Reading a minibinder interface on hypoxanthine phosphoribosyltransferase

The most distinctive residue of this site is an isoleucine in a strand, because it offers a binder two things at once: a greasy side chain and a backbone that can hydrogen-bond. It belongs to hypoxanthine phosphoribosyltransferase from Planctomycetota, one of a family of enzymes that salvage purines. The binder is a minibinder of 64 residues. Structures and binding outcomes alike are a prediction model's reasonable guesses; nothing here has been measured.

Target sequence: MMNDDTEKNQNTIEHENITVLIDEDRIARRVAELAARIESDLGSLEGEITLVPIMTGSMLFVSDLIRRLKLPLRIAPVTVQSYPGTATTSRGAHLQTPIPEVLRDSHVVLVDDILDSGGTLSMLRRLVEAVEPRSIRACVLLDKQVERSHEVGCEYAGFEIADEFVVGYGLDHDGLYRNLPFIGTLKALEHD
Starting binder sequence: MSERERLLAELIDLMEDLPDPIILNDKFIEALKNKSIEELKAIIPFFKVLVEIVERWRRRRRRR

Predicted structure:
Amino acid sequence: MMNDDTEKNQNTIEHENITVLIDEDRIARRVAELAARIESDLGSLEGEITLVPIMTGSMLFVSDLIRRLKLPLRIAPVTVQSYPGTATTSRGAHLQTPIPEVLRDSHVVLVDDILDSGGTLSMLRRLVEAVEPRSIRACVLLDKQVERSHEVGCEYAGFEIADEFVVGYGLDHDGLYRNLPFIGTLKALEHD
Amino acid sequence: MSERERLLAELIDLMEDLPDPIILNDKFIEALKNKSIEELKAIIPFFKVLVEIVERWRRRRRRR
């Protein structure tokens, strides 16, 4: 008795707190368009092509993107960590994995879920440049319309969004909502 | 065995089967040991998708 009603009510409440910003069909169409642009730009180039997904938020985006790319690709994921302040001066994102040496002489595409401040992407461009790739490009699903402390170009951007807190399609809040098939905003985040 | 240890063991088993062209190194595996349980739960399906995609690429290469 209690478990059935509780489980149903809990699932309904979680979805009631989320307003859909970009639905599943829009995401799928846009990912197909991004894949087509990447294929058009890279398909005639000489050299190997390597995607560098930035884990973990980009995983759903990358999975859908690479299913549509018909190019021979290498895939070399990296991960970053924010230091939460065990040091007295937390300093944004820090790369937890070395830049793969396979990126030398490769056409590199960095892939992330969201371009916010630009700090992660700026750091990765500099680190990747140091291993002398043939080219560096970036692809993000969401381009947040904010003032940036780092001026980073992004050759492939899916959607421009307002400065809002978003969840879904790999993006989480406290480990929740990654599995939603759409991108949404949370109405009750101020209460937390 | 803890849930964390079970998830890490599952991930390591999966990574032993990762085919070319998926590139991992020991530092990436070390970084995974520091991920939260909910992150590990999200990462495992991602790597299963990567394996599926590479197998699809291998089938297509045979037809060329």

That isoleucine is the target's I75. In the starting design, the backbones of the binder's P21 and I23 hydrogen-bond with its backbone. Around it, the target's M55, M59, V62 and P77 form a largely greasy surface, while R67 and R178 bring positive charge. The binder's helix 3 covers much of this with F46, V49, L50 and I53, and its E52 forms a salt bridge with R67. Helix 2 adds F28, which sits against M55 and P77. Each mutant below is built on the working design, which changes only when a mutant is predicted to do better.

The first mutant is A31N/E39Q/I43M/R56D, spread over helices 2 and 3. The affinity it confers is predicted to trail that of the working design, so the starting design stays. There, A31 rests on the target's Q96, while the other three make only light contact: E39 with T56 and R178, I43 with M55, T56 and M59, and R56 with R67. The model cannot place the mutant reliably, so its new contacts can't be read. One plausible factor is that E39Q gives up a negative charge near R178.

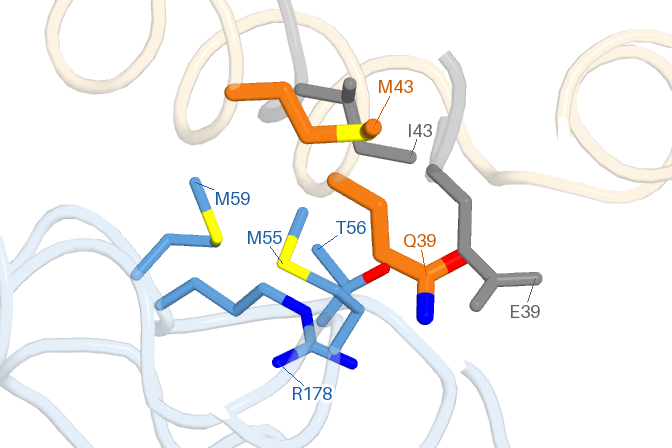
Binder mutations I43M and E39Q near target residues M55, T56, M59 and R178, with the old side chains in gray, the new ones in orange and the target in blue. In every panel, a dashed line is a polar contact in that particular model; some don't hold up in repeat predictions, and the text doesn't count them.

The next mutant, E39D/F46Y/V49S/L50I, lies wholly on helix 3. Its predicted binding outlook is strongly negative, and the working design is unchanged. Before the mutations, F46 sits against the target's M55, M59 and V62, V49 against S63 and R67, and L50 against I75. The new arrangement is uncertain. F46Y and V49S both add a polar hydroxyl to side chains in largely greasy surroundings, which may be part of the cost.

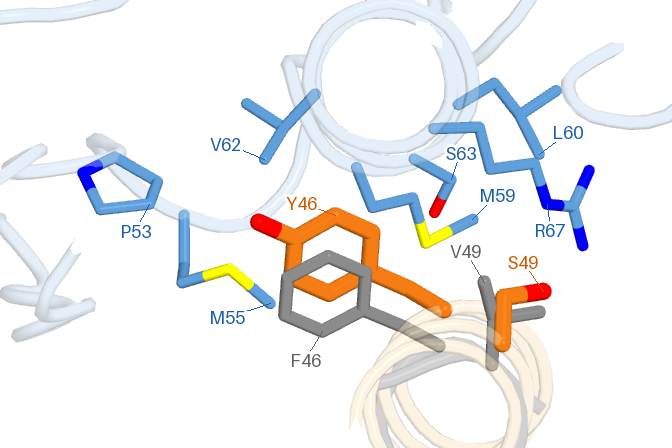
Binder mutations F46Y and V49S, laid onto the earlier design's pose, near target residues M55, M59, V62, S63 and R67.

I22H/V49R changes one loop residue and one helix 3 residue. The double substitution is predicted to reduce affinity for the target greatly, so neither mutation is kept. I22 only grazes I75 beforehand, whereas V49 is in firm contact with S63 and R67. The mutant has no dependable pose, but V49R sets a positive charge beside the target's own R67, and repulsion there is a reasonable suspicion.

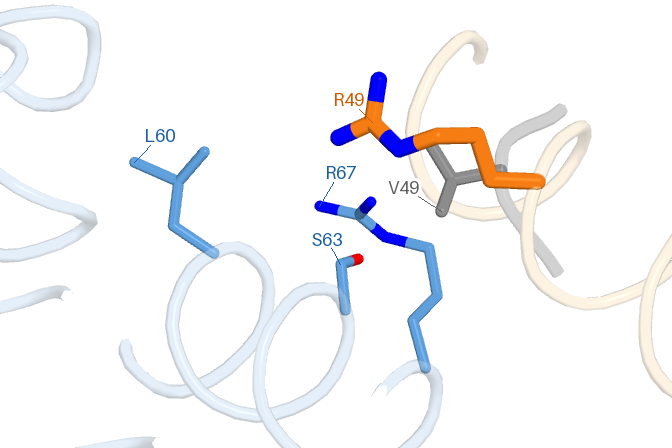
Binder mutation V49R near target residues L60, S63 and R67.

I22T/A31L/E52Q/R56K follows. In the model it appears to compromise binding badly, and the working design stands. The contact most clearly at stake is the salt bridge between the binder's E52 and the target's R67. Glutamine is close to glutamate in size but carries no charge, so E52Q cannot keep that salt bridge. The predicted pose is too uncertain to show what replaces it, or how much the other three mutations matter.

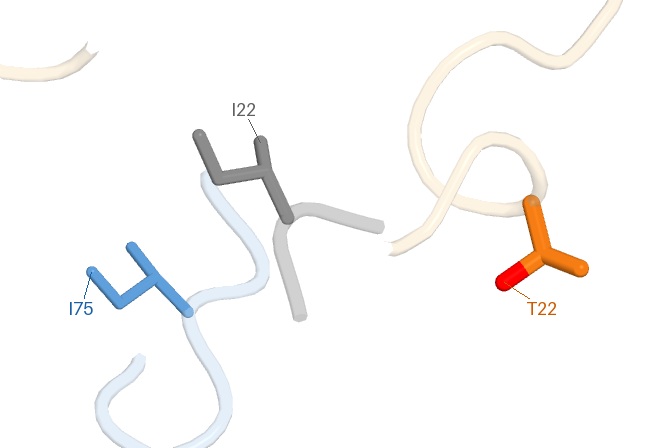
Binder mutation I22T, laid onto the earlier design's pose, near target residue I75.

P21Y/I22L/L24N/A42L rewrites the loop before helix 2 and one position on helix 3. Together these mutations are predicted to strengthen binding to the target by a large margin, and all four enter the working design. Y21 keeps the backbone bond with I75. L22 now rests on P77, a contact L24 used to make, while N24 touches nothing steadily. L42 trades M59 for L60 and R178, and E39 gains a hydrogen bond to T56. The larger greasy side chain at 42 probably helps fill the surface, though the four effects cannot be separated.

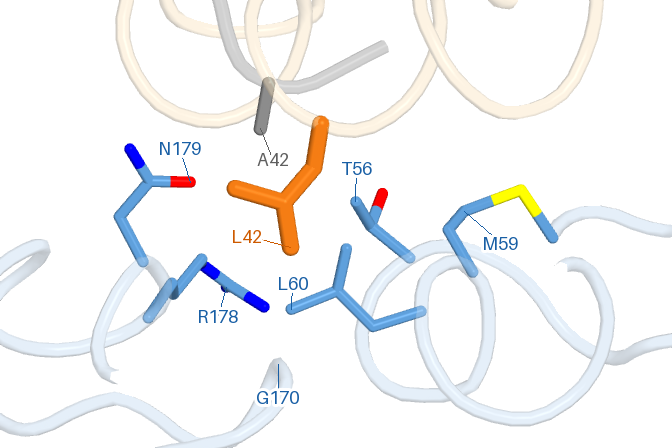
Binder mutation A42L near target residues T56, M59, L60, G170 and R178.

Y21F/F28V/E39K/E52R is the next mutant. With it, the binder's predicted hold on the target loosens severely, so the working design remains. E39 had been bonded to T56 and paired with R178, and E52 paired with R67. Both mutations put a positive charge where a negative one faced an arginine, so repulsion is the likely problem. No reliable pose emerges, and Y21F and F28V cannot be judged from this set.

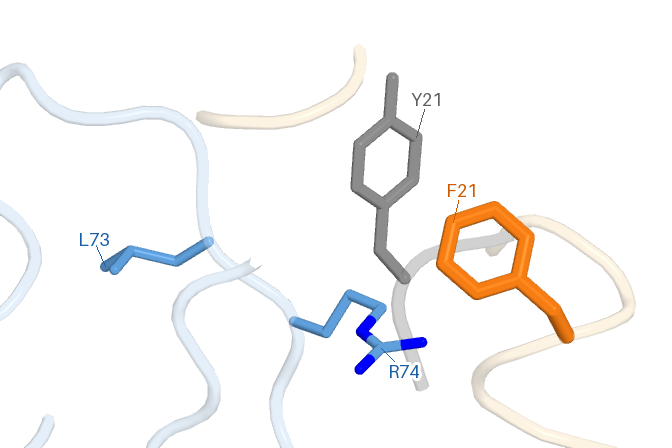
Binder mutation Y21F, laid onto the earlier design's pose, near target residues L73 and R74.

Y21R/F28V/E38Y/V49E again mixes loop and helix positions. The affinity it confers is predicted to trail far behind that of the working design, which is kept. V49 had been sitting on the target's I66 and R67. A glutamate there could in principle attract R67, yet it also places a charge against I66. The new pose is unclear, so the contacts do not settle which mutation does the harm.

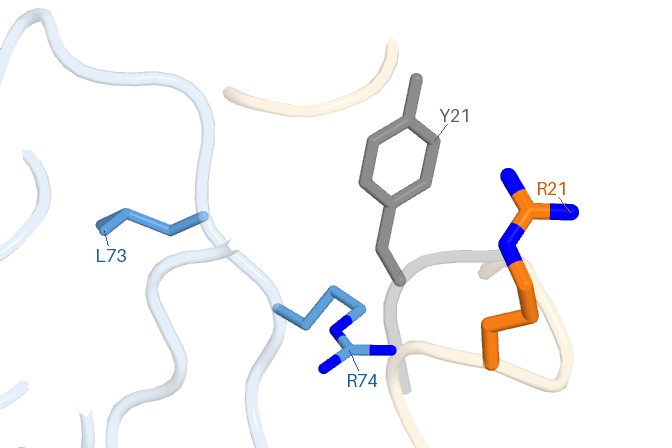
Binder mutation Y21R, laid onto the earlier design's pose, near target residues L73 and R74.

E38S/L50F/R60I changes three helix 3 positions. The predicted binding outlook is positive, and all three mutations are carried forward. S38 forms a hydrogen bond to the target's R178, where E38 had only brushed G175 and R178. F50 stays against I75, as L50 did, and residue 60 has no steady contact either way. The broader aromatic ring at 50 may cover I75 better, but no single mutation can be credited.

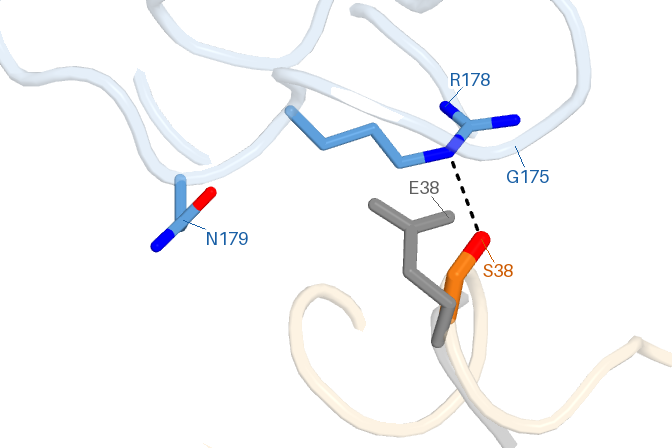
Binder mutation E38S near target residues G175, R178 and N179.

F28Y/K35Y affects helix 2 and the loop that follows it. This pair of substitutions is predicted to reduce affinity for the target greatly, and the working design is retained. F28 had been resting on M55, P77 and T97, with K35 lightly touching T56 and T79. The pose is again unreliable. Tyrosine adds a hydroxyl to the ring at 28, and that polarity may sit poorly near M55 and P77.

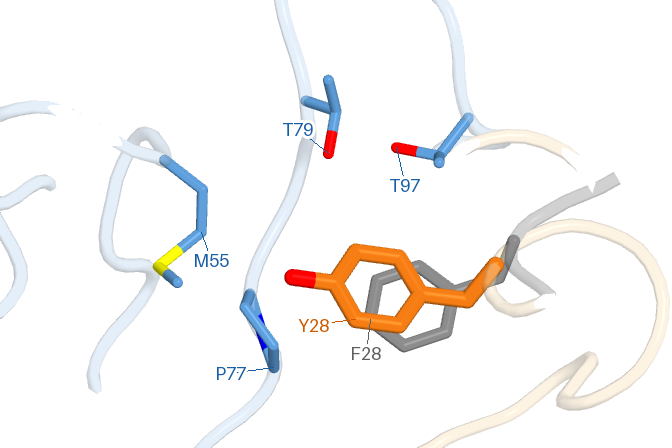
Binder mutation F28Y near target residues M55, P77, T79 and T97.

I53V/R61D trims a helix 3 side chain and reverses a charge near the end of the chain. In the model the pair appears to boost binding, and both mutations join the working design. V53 touches R67 as well as I66, D61 now rests on P72, and the backbone of D20 gains a hydrogen bond to R74. Removing one arginine from a strongly positive tail may ease crowding of like charges, though the separate contributions are unknown.

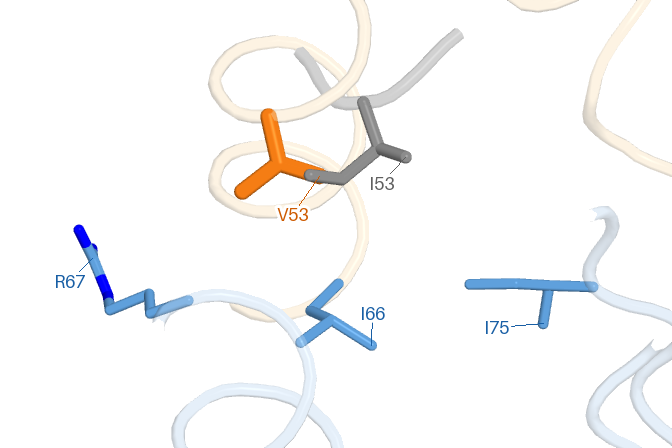
Binder mutation I53V near target residues I66, R67 and I75.

Y21Q/L22W/I23F alters three neighboring loop residues. The trio is predicted to weaken binding to the target, so none is kept. Before, Y21 and I23 both share backbone bonds with I75, and I23 also covers R74, A76, P100 and V102. Afterwards Q21 only grazes V102, W22 moves onto R74 and I75, and F23 ends up on P77. Both backbone bonds disappear, as does D20's bond to R74. The bulkier side chains at 22 and 23 probably disturb how the loop sits.

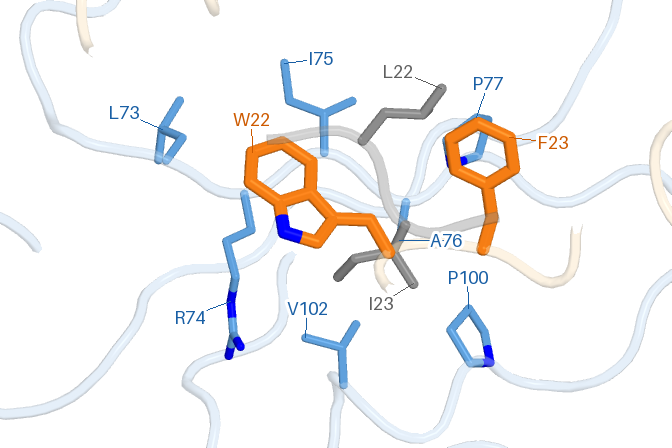
Binder mutations I23F and L22W near target residues R74, I75, A76, P77, P100 and V102.

F28Y/L42M/R64K brings tyrosine back to position 28 in a new combination. With this mutant, the predicted hold of the binder on the target loosens markedly, and the working design stays. Y28 keeps P77 and T97 but loses M55. M42 keeps only R178, where L42 also reached T56, L60 and G170. D20's bond to R74 goes too. The added hydroxyl at 28 is again a plausible cost, but it is not isolated from L42M.

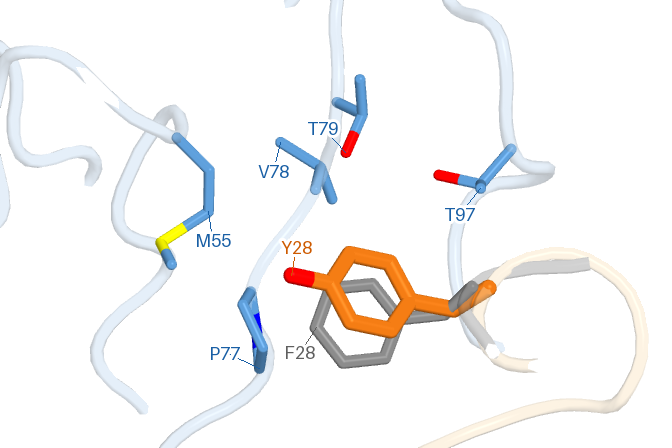
Binder mutation F28Y near target residues M55, P77, V78, T79 and T97.

N25H/I43V/R56Q touches helices 2 and 3. The affinity it confers is predicted to trail far behind that of the working design, so it is set aside. The side chain of R56 had been hydrogen-bonding to the backbones of I66 and L69; Q56 makes no steady contact. V43 keeps M55 but drops T56, and the backbone bond between Y21 and I75 is lost. Glutamine is shorter than arginine and uncharged, which probably explains the gap at 56.

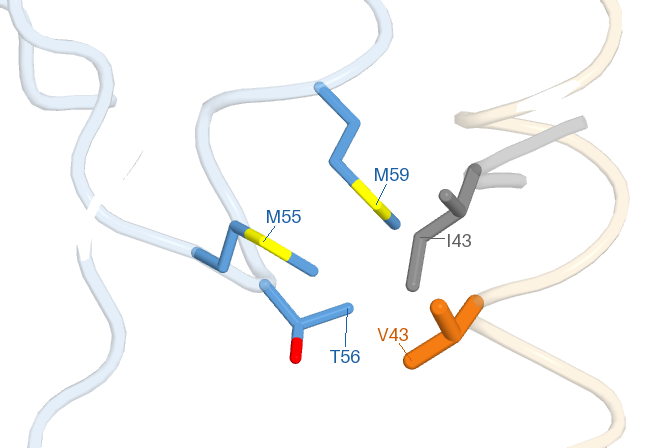
Binder mutation I43V near target residues M55, T56 and M59.

F47Y/R56Y returns to position 56. Its predicted binding outlook is strongly negative, and the working design is unchanged. F47 has no steady contact and Y47 merely grazes P77, whereas R56 again loses its bonds to I66 and L69. V53 also leaves R67, and I60 leaves P72. Tyrosine lacks arginine's charge and long flexible chain, so R56Y is the likelier culprit, though the pair is not separated.

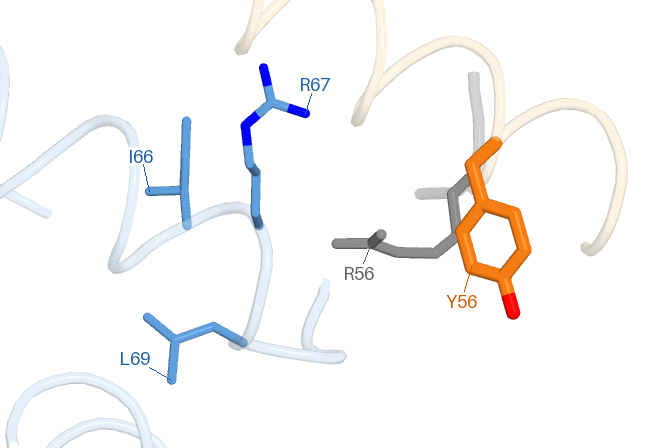
Binder mutation R56Y near target residues I66, R67 and L69.

I43Y/E52Y/D61H places two tyrosines and a histidine along the binder's C-terminal half. The substitutions are predicted to reduce affinity for the target greatly, and none is kept. Y43 holds on to M55 and T56 and even gains a hydrogen bond to T56. Against that, Y52 has no salt bridge with R67, and H61 no longer touches P72. Losing the negative charge opposite R67 probably outweighs the new bond.

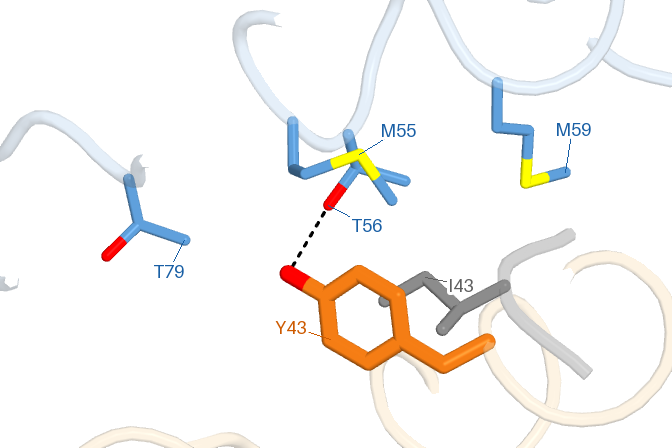
Binder mutation I43Y near target residues M55, T56, M59 and T79.

I23P/F28V/V49A makes three side chains smaller. In the model it appears to boost binding, and all three mutations are carried forward. The contact list alone would not suggest this: residue 23 loses its backbone bond with I75, V28 keeps only P77, and A49 keeps only S63. However, N24 now rests on A76 and P100, and its side chain hydrogen-bonds to the backbone of P77. Those gains may compensate, but the contacts do not fully explain the result.

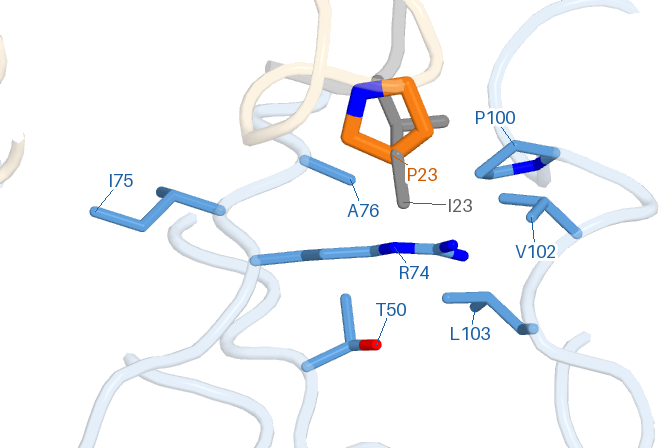
Binder mutation I23P near target residues R74, I75, A76, P100 and V102.

K27D/K35F/F47L changes helix 2, the following loop and helix 3. The set is predicted to weaken binding to the target greatly, so the working design stays. K35 had rested on M55 and hydrogen-bonded to T79; F35 covers M55 and T56 but makes no such bond, as its side chain is purely greasy. The loop shifts as well: Y21 loses its backbone-to-backbone bond with I75, and L22 leaves P77.

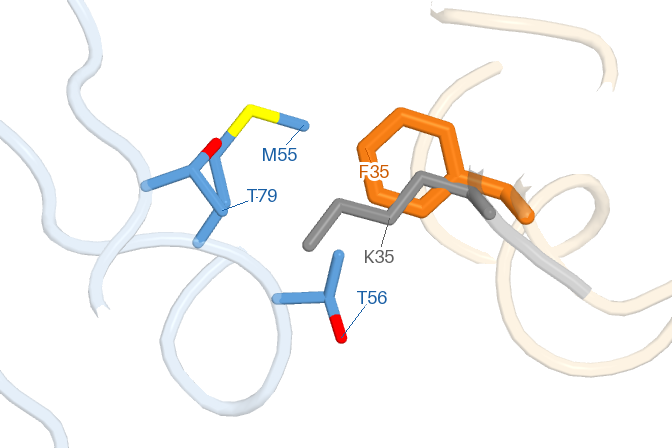
Binder mutation K35F near target residues M55, T56 and T79.

The best design overall is therefore the one that gained I23P/F28V/V49A, and it is predicted to bind far better than the starting design.

Final binder sequence: MSERERLLAELIDLMEDLPDYLPNNDKVIEALKNKSISELKLIIPFFKAFVEVVERWRRIDRRR

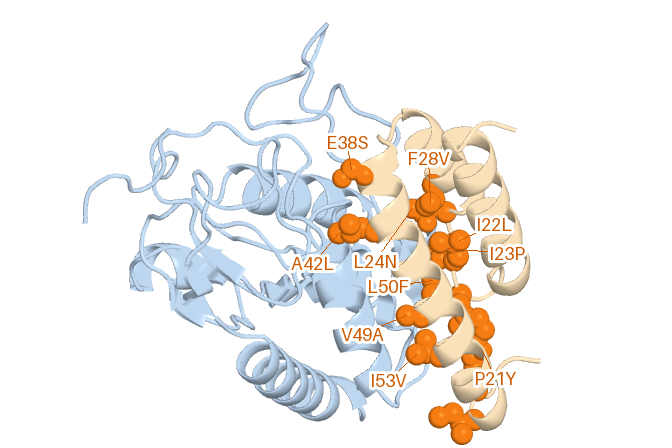
The whole final complex, with the target in pale blue, the binder in pale orange and the side chains that differ from the start as orange spheres.

What the predictions favor is a binder that meets I75 in two ways. The loop at 21 to 24 lies along R74, I75, A76 and P77: Y21 supplies the backbone bond, L22 a medium-sized greasy contact, P23 a compact one, and N24 a polar side chain that reaches P77's backbone. Bulky aromatics at 22 and 23 fare worse together. On helix 3, F46 and F50 give I75 aromatic cover, and L42 suits the patch around L60, G170 and R178.

Charge matters at the edges. Acids at 39 and 52 suit T56 with R178, and R67, respectively; every set that replaces E52 does far worse. R56 appears to need its long, charged side chain to reach the backbone of L69, and K35 its bond to T79. Position 49 favors a small greasy residue, since sets with serine, arginine or glutamate there all fail badly in the model. At 28, tyrosine sits in two poor sets, while valine appears in both poor and good ones, so its value depends on its companions. Most of these mutations were tried in groups, so each lesson is a well-supported suspicion at best, to be tested one mutation at a time.